# Mutating a minibinder against a DUF6966 domain-containing protein

The target is a DUF6966 domain-containing protein from Bacteroidales.

Target sequence: MEKEIRKILLEIIELLEIVGEYNWTTTLKRLYADNVSPQKDWLRKIKSLFGGMGSFTDLVLMRNGIFCIDENNKLDQLRDRLYNRMAQSFVELNNSEKSQ

Starting binder sequence: MKLSEKELKQKMEEIMLFIKVVFVASGDEELREEFRKVDRDFKEKGKNRETIKKSIKKAEKLVEKIGNPKLKKKKAEILKALREAA

Predicted complex (target, then binder):
Amino acid sequence: MEKEIRKILLEIIELLEIVGEYNWTTTLKRLYADNVSPQKDWLRKIKSLFGGMGSFTDLVLMRNGIFCIDENNKLDQLRDRLYNRMAQSFVELNNSEKSQ
Amino acid sequence: MKLSEKELKQKMEEIMLFIKVVFVASGDEELREEFRKVDRDFKEKGKNRETIKKSIKKAEKLVEKIGNPKLKKKKAEILKALREAA
Repeated sequence: MEKEIRKILLEIIELLEIVGEYNWTTTLKRLYADNVSPQKDWLRKIKSLFGGMGSFTDLVLMRNGIFCIDENNKLDQLRDRLYNRMAQSFVELNNSEKSQ
Repeated sequence: MKLSEKELKQKMEEIMLFIKVVFVASGDEELREEFRKVDRDFKEKGKNRETIKKSIKKAEKLVEKIGNPKLKKKKAEILKALREAA
């Protein structure tokens, strides 16, 4: 499984735990620990984090009703890195399949 | 009190988070995607007072597109904050 994606997932999990955001941590930890799914299926599960309304992309970090500005900036950076690396992994898999 | 450039940037970052929460509540996926582009542009280009104010104007134009009557009060609050920061 893709090591860089797992590193980014772990960084996100750690950030969410620091701010006390636990609604998404179960889902993210399951994705982080999954080493049995075929790689394309695993990437599709990660891609589903970036869906429509109510998805992980919609998450805004707050503590006691106050926006956590620095942590939201970090979360934005990590989500961008996760999406970009996930998209690149699909390209790499598709190219490998064509070569065979 | 007059905001420093750093304080203006931090204020705009806070307003952008508020806008995000409102656009998620709106249910309008096209406006959400427009917001993501405006937010990314602000994060990349909002380095000084002039470019931050340009981003404020872009955000104002986008927020004005909200038509959901349930969000009328929040829309007005955001526009007031953007106009005061401009």

All structures and binding outcomes described here are computed predictions rather than measurements.

## R32L

True or false: the R32L variant is predicted to bind less tightly than the reference, the best design so far, which at this point is the starting binder.

Result: True, it is predicted to bind less tightly. Arg32, on the binder's second helix, forms a salt bridge with target Asp58. Leucine has no charge to offer that carboxylate, which may explain why the variant cannot be placed reliably on the target.

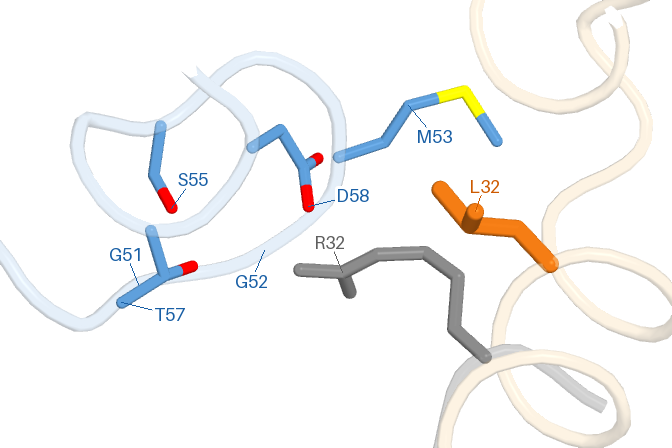
R32L near target Gly52, Met53 and Asp58, with the old side chain in gray, the new one in orange and target residues in blue. Only one of the repeated predictions is pictured each time, with dashes for its possible hydrogen bonds; the text follows the consensus of the predictions, so the two can differ.

## R32S

Is R32S tolerated without loss of predicted affinity?

Result: No, predicted affinity falls sharply. Serine is polar, but it is neutral and probably too short to reach target Asp58 as arginine does. The modelled complex is too uncertain to show its contacts, and the reference keeps Arg32.

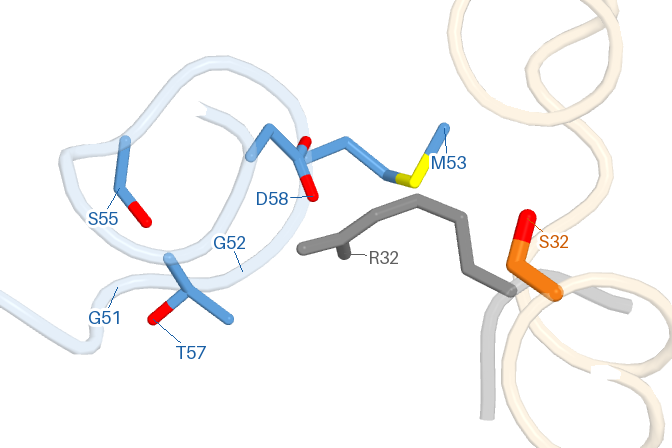
R32S beside target Gly51, Gly52, Met53 and Asp58.

## R40W

Compared with the reference, does the R40W variant have improved predicted binding?

Result: No, predicted binding is on a par, so the mutation is not kept. Binder Arg40, in the second helix, pairs with target Asp80, whereas tryptophan finds no lasting partner. Elsewhere, binder Glu29 gains contact with target Met53, and binder Arg32 adds a hydrogen bond to target Thr57 and packing against Asp58. Either the lost salt bridge matters little or these gains offset it.

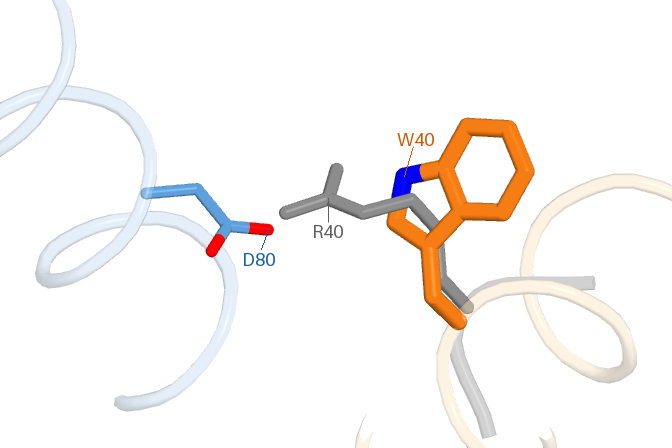
R40W beside target Asp80.

## D39H

True or false: the D39H variant is expected to bind less tightly than the reference.

Result: False; expected binding is roughly equal, and the reference stands. Binder Asp39, in the second helix, lies near another negative charge, target Asp76. Histidine removes that pairing but only grazes Asp76, while binder Glu29 and Arg32 gain contacts with target Met53 and Gly52, respectively. The repulsion appears to cost little.

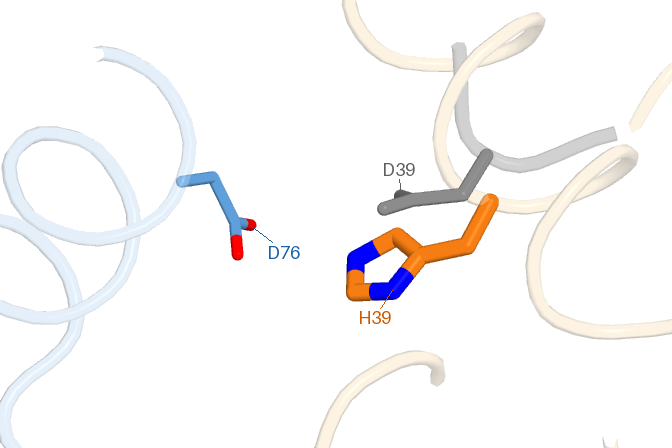
D39H beside target Asp76.

## E13S

Can the binder take E13S without losing predicted affinity?

Result: No, predicted affinity is lost. Glu13, on the binder's first helix, rests against target Ile69 and hydrogen-bonds to Asn73. Serine may be too short to span that gap, although the variant yields no dependable binding arrangement in which to check.

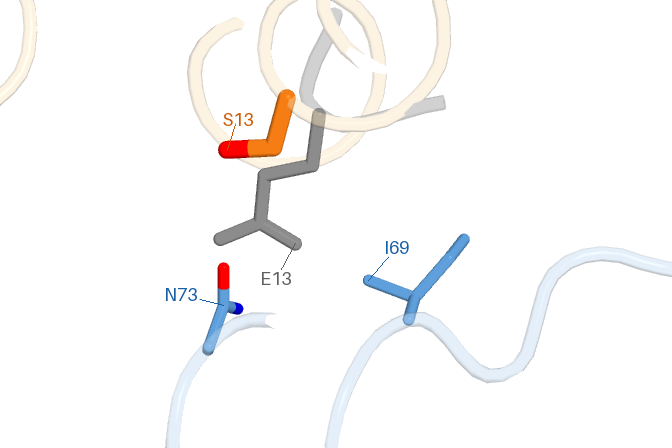
E13S with target Ile69 and Asn73.

## E13Q

Does E13Q improve modelled binding over the reference?

Result: No, modelled binding is about level, and binder Glu13 stays. Glutamine only brushes target Ile69 and Asn73, where glutamate packs and forms a hydrogen bond. Taken with E13S, this suggests that side-chain length matters more here than the negative charge or that bond.

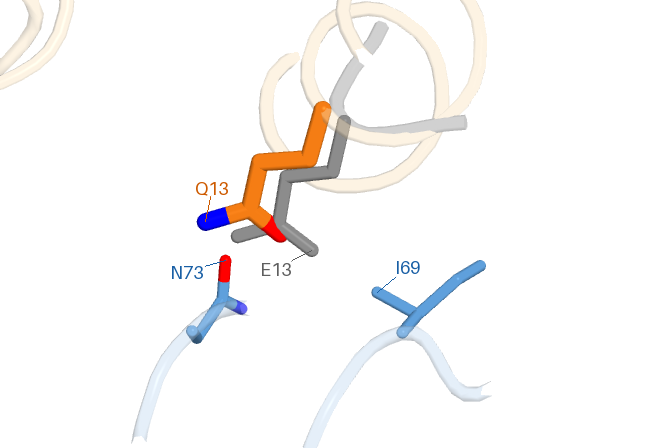
E13Q with target Ile69 and Asn73.

## R32Y

True or false: R32Y weakens predicted binding relative to the reference.

Result: True, predicted binding is weaker. Tyrosine is large and can donate a hydrogen bond, but it cannot reproduce arginine's salt bridge to target Asp58, and the binder's placement becomes uncertain. Since leucine and serine also fall short, the position seems to need reach combined with positive charge.

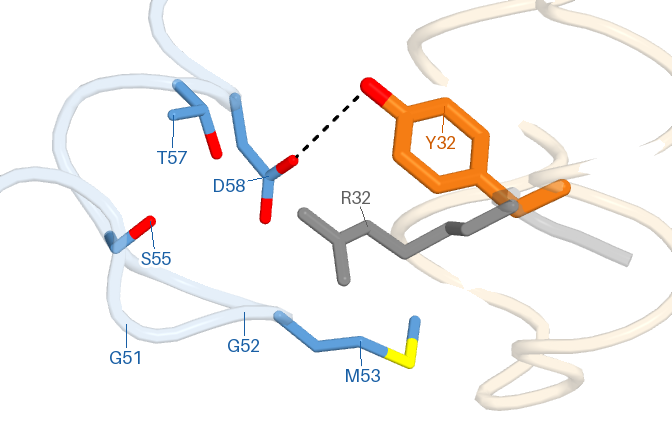
R32Y near target Gly52, Met53, Thr57 and Asp58.

## K20L

Is K20L tolerated without loss of computed affinity?

Result: No, the computed loss is large. Binder Lys20, in the first helix, hydrogen-bonds to the backbone of target Thr57 and lies against Asp58 and Val60. Leucine removes a positive charge near target Arg79, but its side chain cannot donate that bond, and no clear binding mode emerges. The lysine's contacts probably outweigh any repulsion.

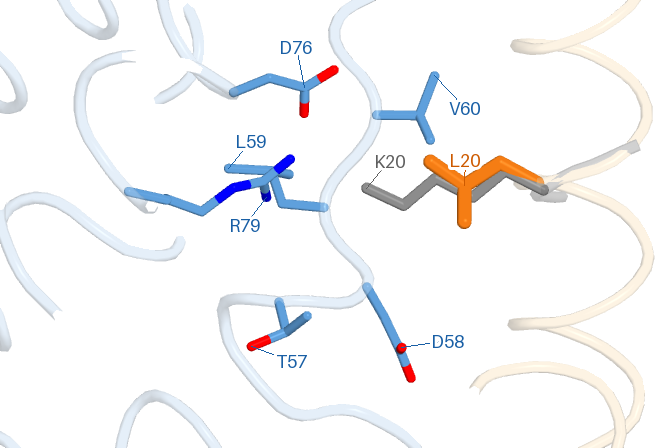
K20L laid onto the reference pose, with target Thr57, Asp58, Val60 and Arg79.

## V21I

Set against the reference, does the V21I variant show better predicted binding?

Result: No, predicted binding declines steeply. Val21, on the binder's first helix, nestles against Val60 and Phe67, both target loop residues. Isoleucine is also hydrophobic and only one carbon larger, yet it leaves the complex poorly defined. A snug site with no spare room is a plausible explanation.

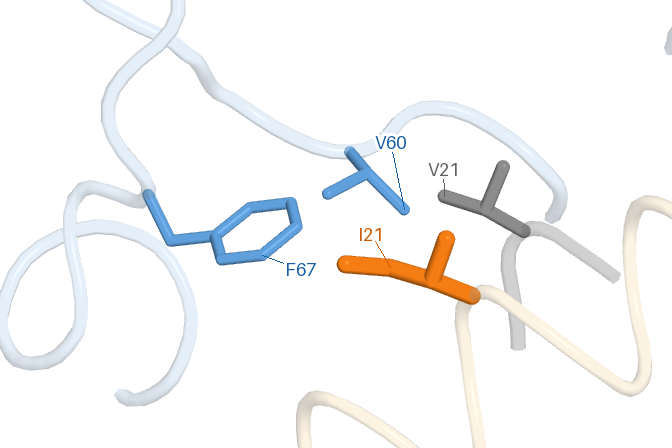
V21I against target Val60 and Phe67.

## E14L and G27K

True or false: the variant with E14L and G27K is predicted to bind less tightly than the reference.

Result: True, and the predicted drop is large. In the reference, Glu14 in the binder's first helix leans on target Ile69, while Gly27 in a binder loop skims target Met53. Leucine removes a charge, and lysine may restrict a loop that relies on glycine's flexibility. The new contacts are unresolved, and neither mutation can be singled out.

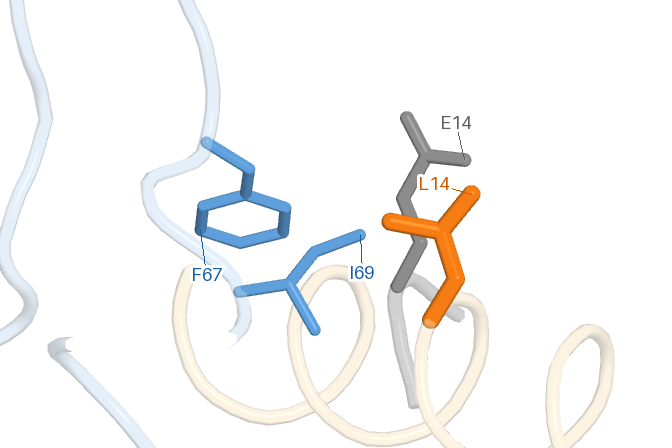
E14L near target Phe67 and Ile69.

## V21I and D39S

Are V21I and D39S tolerated together without loss of predicted affinity?

Result: No, much of the predicted affinity is lost. Serine removes the binder's negative charge near target Asp76, while isoleucine enlarges the side chain facing target Val60 and Phe67. There is no trustworthy placement to inspect. V21I alone is enough for a large decline, and D39S does not rescue it.

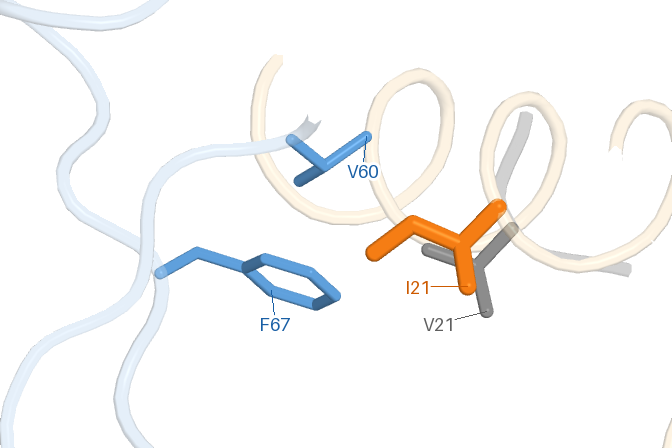
V21I, with the variant laid onto the reference pose, beside target Val60 and Phe67.

## L17A

Compared with the reference, does L17A improve computed binding?

Result: No, computed binding is far poorer. Leu17, in the binder's first helix, fits against target Phe67, Ile69 and Asn72. Alanine's lone methyl group probably leaves much of this largely hydrophobic patch uncovered, and the binder no longer settles into a convincing position.

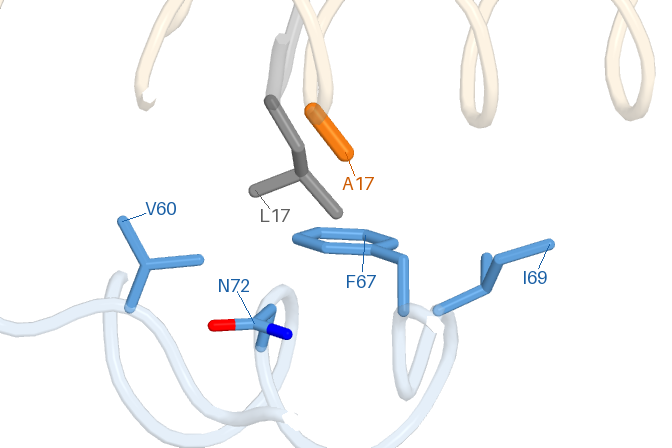
L17A among target Val60, Phe67, Ile69 and Asn72.

## E14I and K20V

True or false: combining E14I with K20V gives weaker predicted binding than the reference.

Result: True, predicted binding is much weaker. Binder Glu14 contacts target Ile69, and binder Lys20 reaches target Thr57, Asp58 and Val60; where their replacements sit is uncertain. Both new residues are beta-branched, which tends to suit helices less well, and valine cannot make lysine's hydrogen bond. The outcome echoes K20L, but either mutation could contribute.

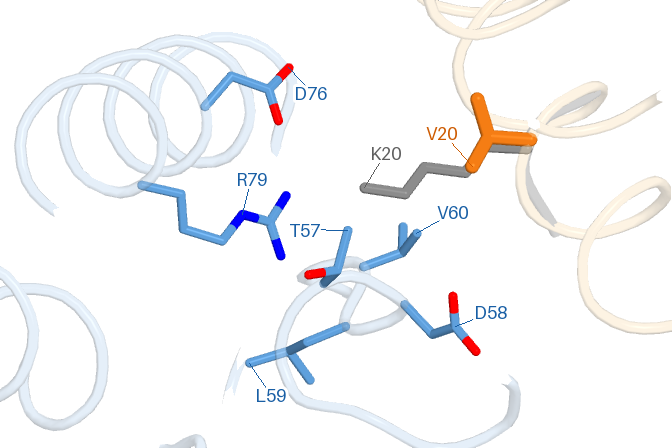
K20V, with the variant laid onto the reference pose, near target Thr57, Asp58, Val60 and Arg79.

## R36Y

Is R36Y tolerated without loss of predicted affinity?

Result: Yes, and predicted affinity even improves greatly, making this variant the new reference. Arg36, on the binder's second helix, hardly meets target Thr57. Tyrosine lies against Thr57 and hydrogen-bonds both to its backbone and to target Asp58. Binder Arg32 also gains hydrogen bonds to the backbones of target Gly51 and Gly52, along with packing against Gly52. A rigid ring tipped with a hydroxyl seems well suited to this spot, covering surface while satisfying polar groups.

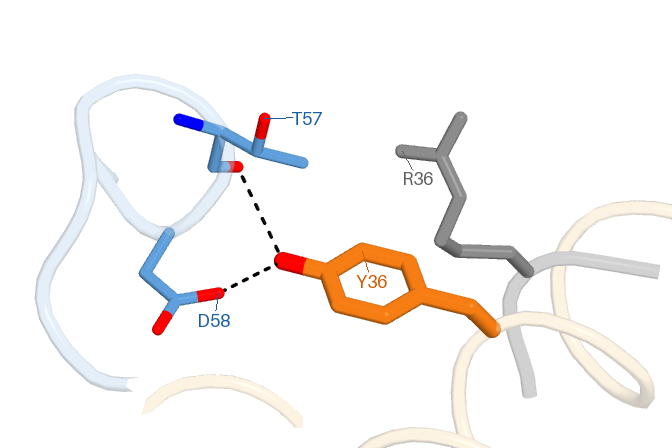
R36Y beside target Thr57 and Asp58.

## Q10R

Compared with the reference, which now carries R36Y, does Q10R improve predicted binding?

Result: Yes, predicted binding improves, and Q10R is carried forward. Gln10, in the binder's first helix, makes only glancing contact with target Ile69. Arginine packs against Ile69 and forms a salt bridge with target Asp70. Its long carbon chain and charged tip probably match this pairing of hydrophobic and acidic neighbours.

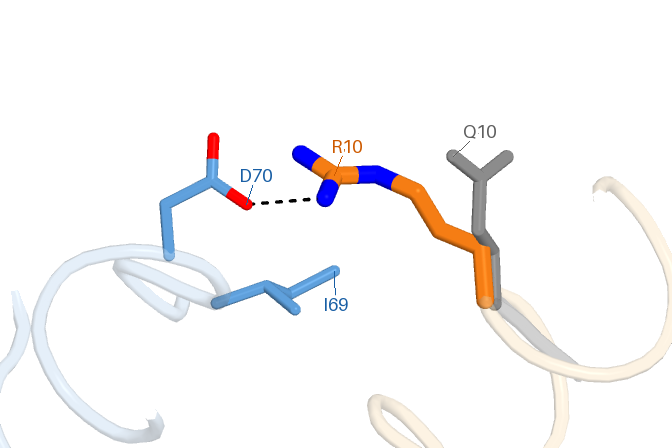
Q10R beside target Ile69 and Asp70.

## D28N

True or false: the D28N variant is modelled as binding less tightly than the reference.

Result: False; modelled binding is roughly equal, and the mutation is not adopted. Aspartate and asparagine at this binder loop position both make only faint contact with target Met53, so the charge appears to matter little.

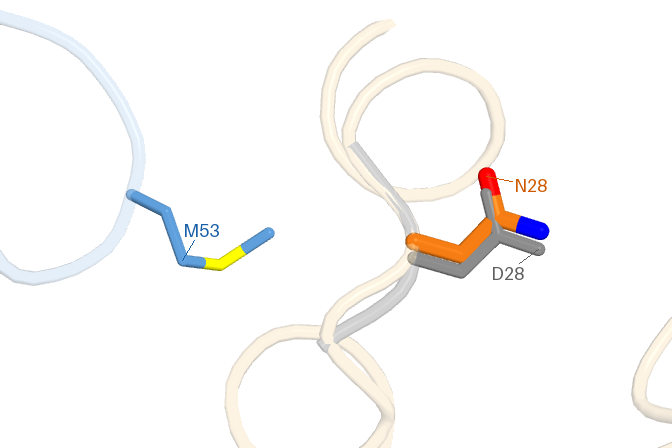
D28N near target Met53.

## E13M and F23V

Can the binder accept E13M and F23V without losing predicted affinity?

Result: Yes, predicted affinity even rises, and both mutations join the reference. Binder Met13 packs against target Ile69 and Asn73, giving up glutamate's hydrogen bond. Position 23, also in the first helix, has no consistent target contact as either phenylalanine or valine. Elsewhere, binder Leu17 gains packing with target Val60, and binder Val24 regains it with target Met53. Methionine fits the idea that position 13 needs length, but F23V could act indirectly, so the credit belongs to the pair.

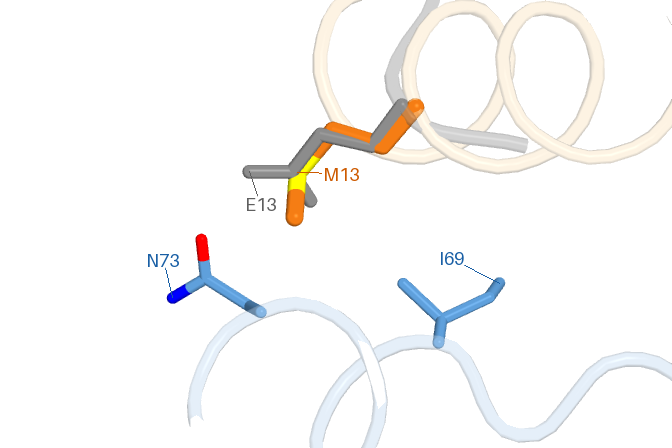
E13M with target Ile69 and Asn73.

## F18I and R32G

Do F18I and R32G together improve expected binding over the reference?

Result: No, expected binding declines greatly. In the binder's first helix, Ile18 still contacts target Phe67, as Phe18 does. Gly32, however, loses arginine's salt bridge to target Asp58, its hydrogen bonds to the Gly51 and Gly52 backbones, and its packing against Gly52, Met53 and Asp58. Binder Leu17 also parts from target Val60. The earlier replacements of Arg32 make R32G the likelier cause, though this variant does not isolate it.

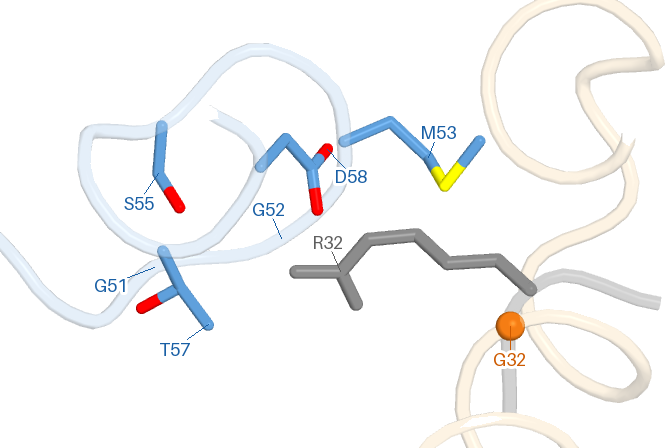
R32G near target Gly51, Gly52, Met53 and Asp58.

## F18L

True or false: the F18L variant is predicted to bind less tightly than the reference.

Result: False; predicted binding is about the same, and the reference keeps Phe18. Leucine preserves the packing against target Phe67, suggesting that an aromatic ring is not essential here. The contact between binder Leu17 and target Val60 disappears at no evident cost.

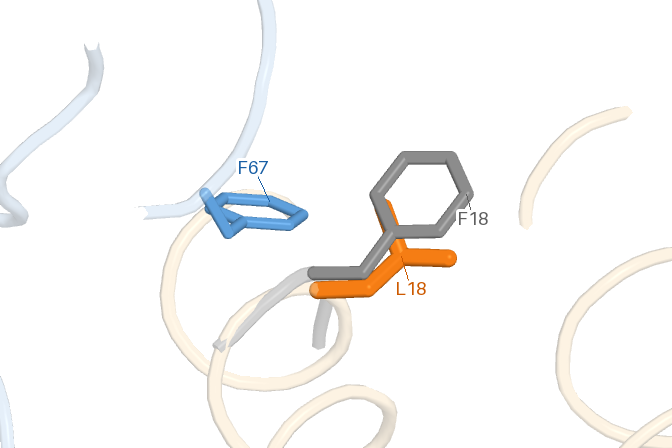
F18L against target Phe67.

## The final design: Q10R, E13M, F23V and R36Y

The best design overall carries these four mutations and is predicted to bind far better than the starting binder, with a confidently modelled interface.

Final binder sequence: MKLSEKELKRKMMEIMLFIKVVVVASGDEELREEFYKVDRDFKEKGKNRETIKKSIKKAEKLVEKIGNPKLKKKKAEILKALREAA

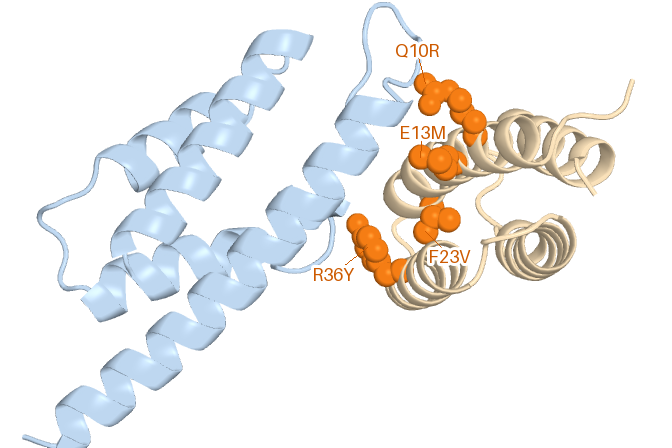
The whole final complex, with the target in pale blue, the binder in pale orange and the side chains changed by Q10R, E13M, F23V and R36Y as orange spheres.

## What does this target want from a binder?

Around target Thr57, Asp58 and the loop from Gly51 to Met53, the predictions favor long side chains that donate hydrogen bonds. Binder Arg32 pairs with Asp58 and holds the loop backbone, binder Tyr36 adds ring packing and hydrogen bonds, and binder Lys20 reaches the Thr57 backbone.

At target Val60, Phe67 and Ile69, they favor hydrophobic side chains of well-matched size: leucine at binder position 17, valine at 21, and phenylalanine or leucine at 18. Alongside these, they favor binder Arg10 opposite target Asp70 and a long side chain at binder position 13, with methionine supported only in combination with F23V.

The predictions argue against replacing binder Arg32 or Lys20 with the neutral residues tried, shortening positions 13 or 17, or enlarging Val21. The pairs E14L with G27K and E14I with K20V are also best avoided. The single mutations at binder positions 28, 39 and 40 leave predicted binding about level, so those charges appear to deserve less attention than the contacts around target Asp58 and the close fit against Val60 and Phe67.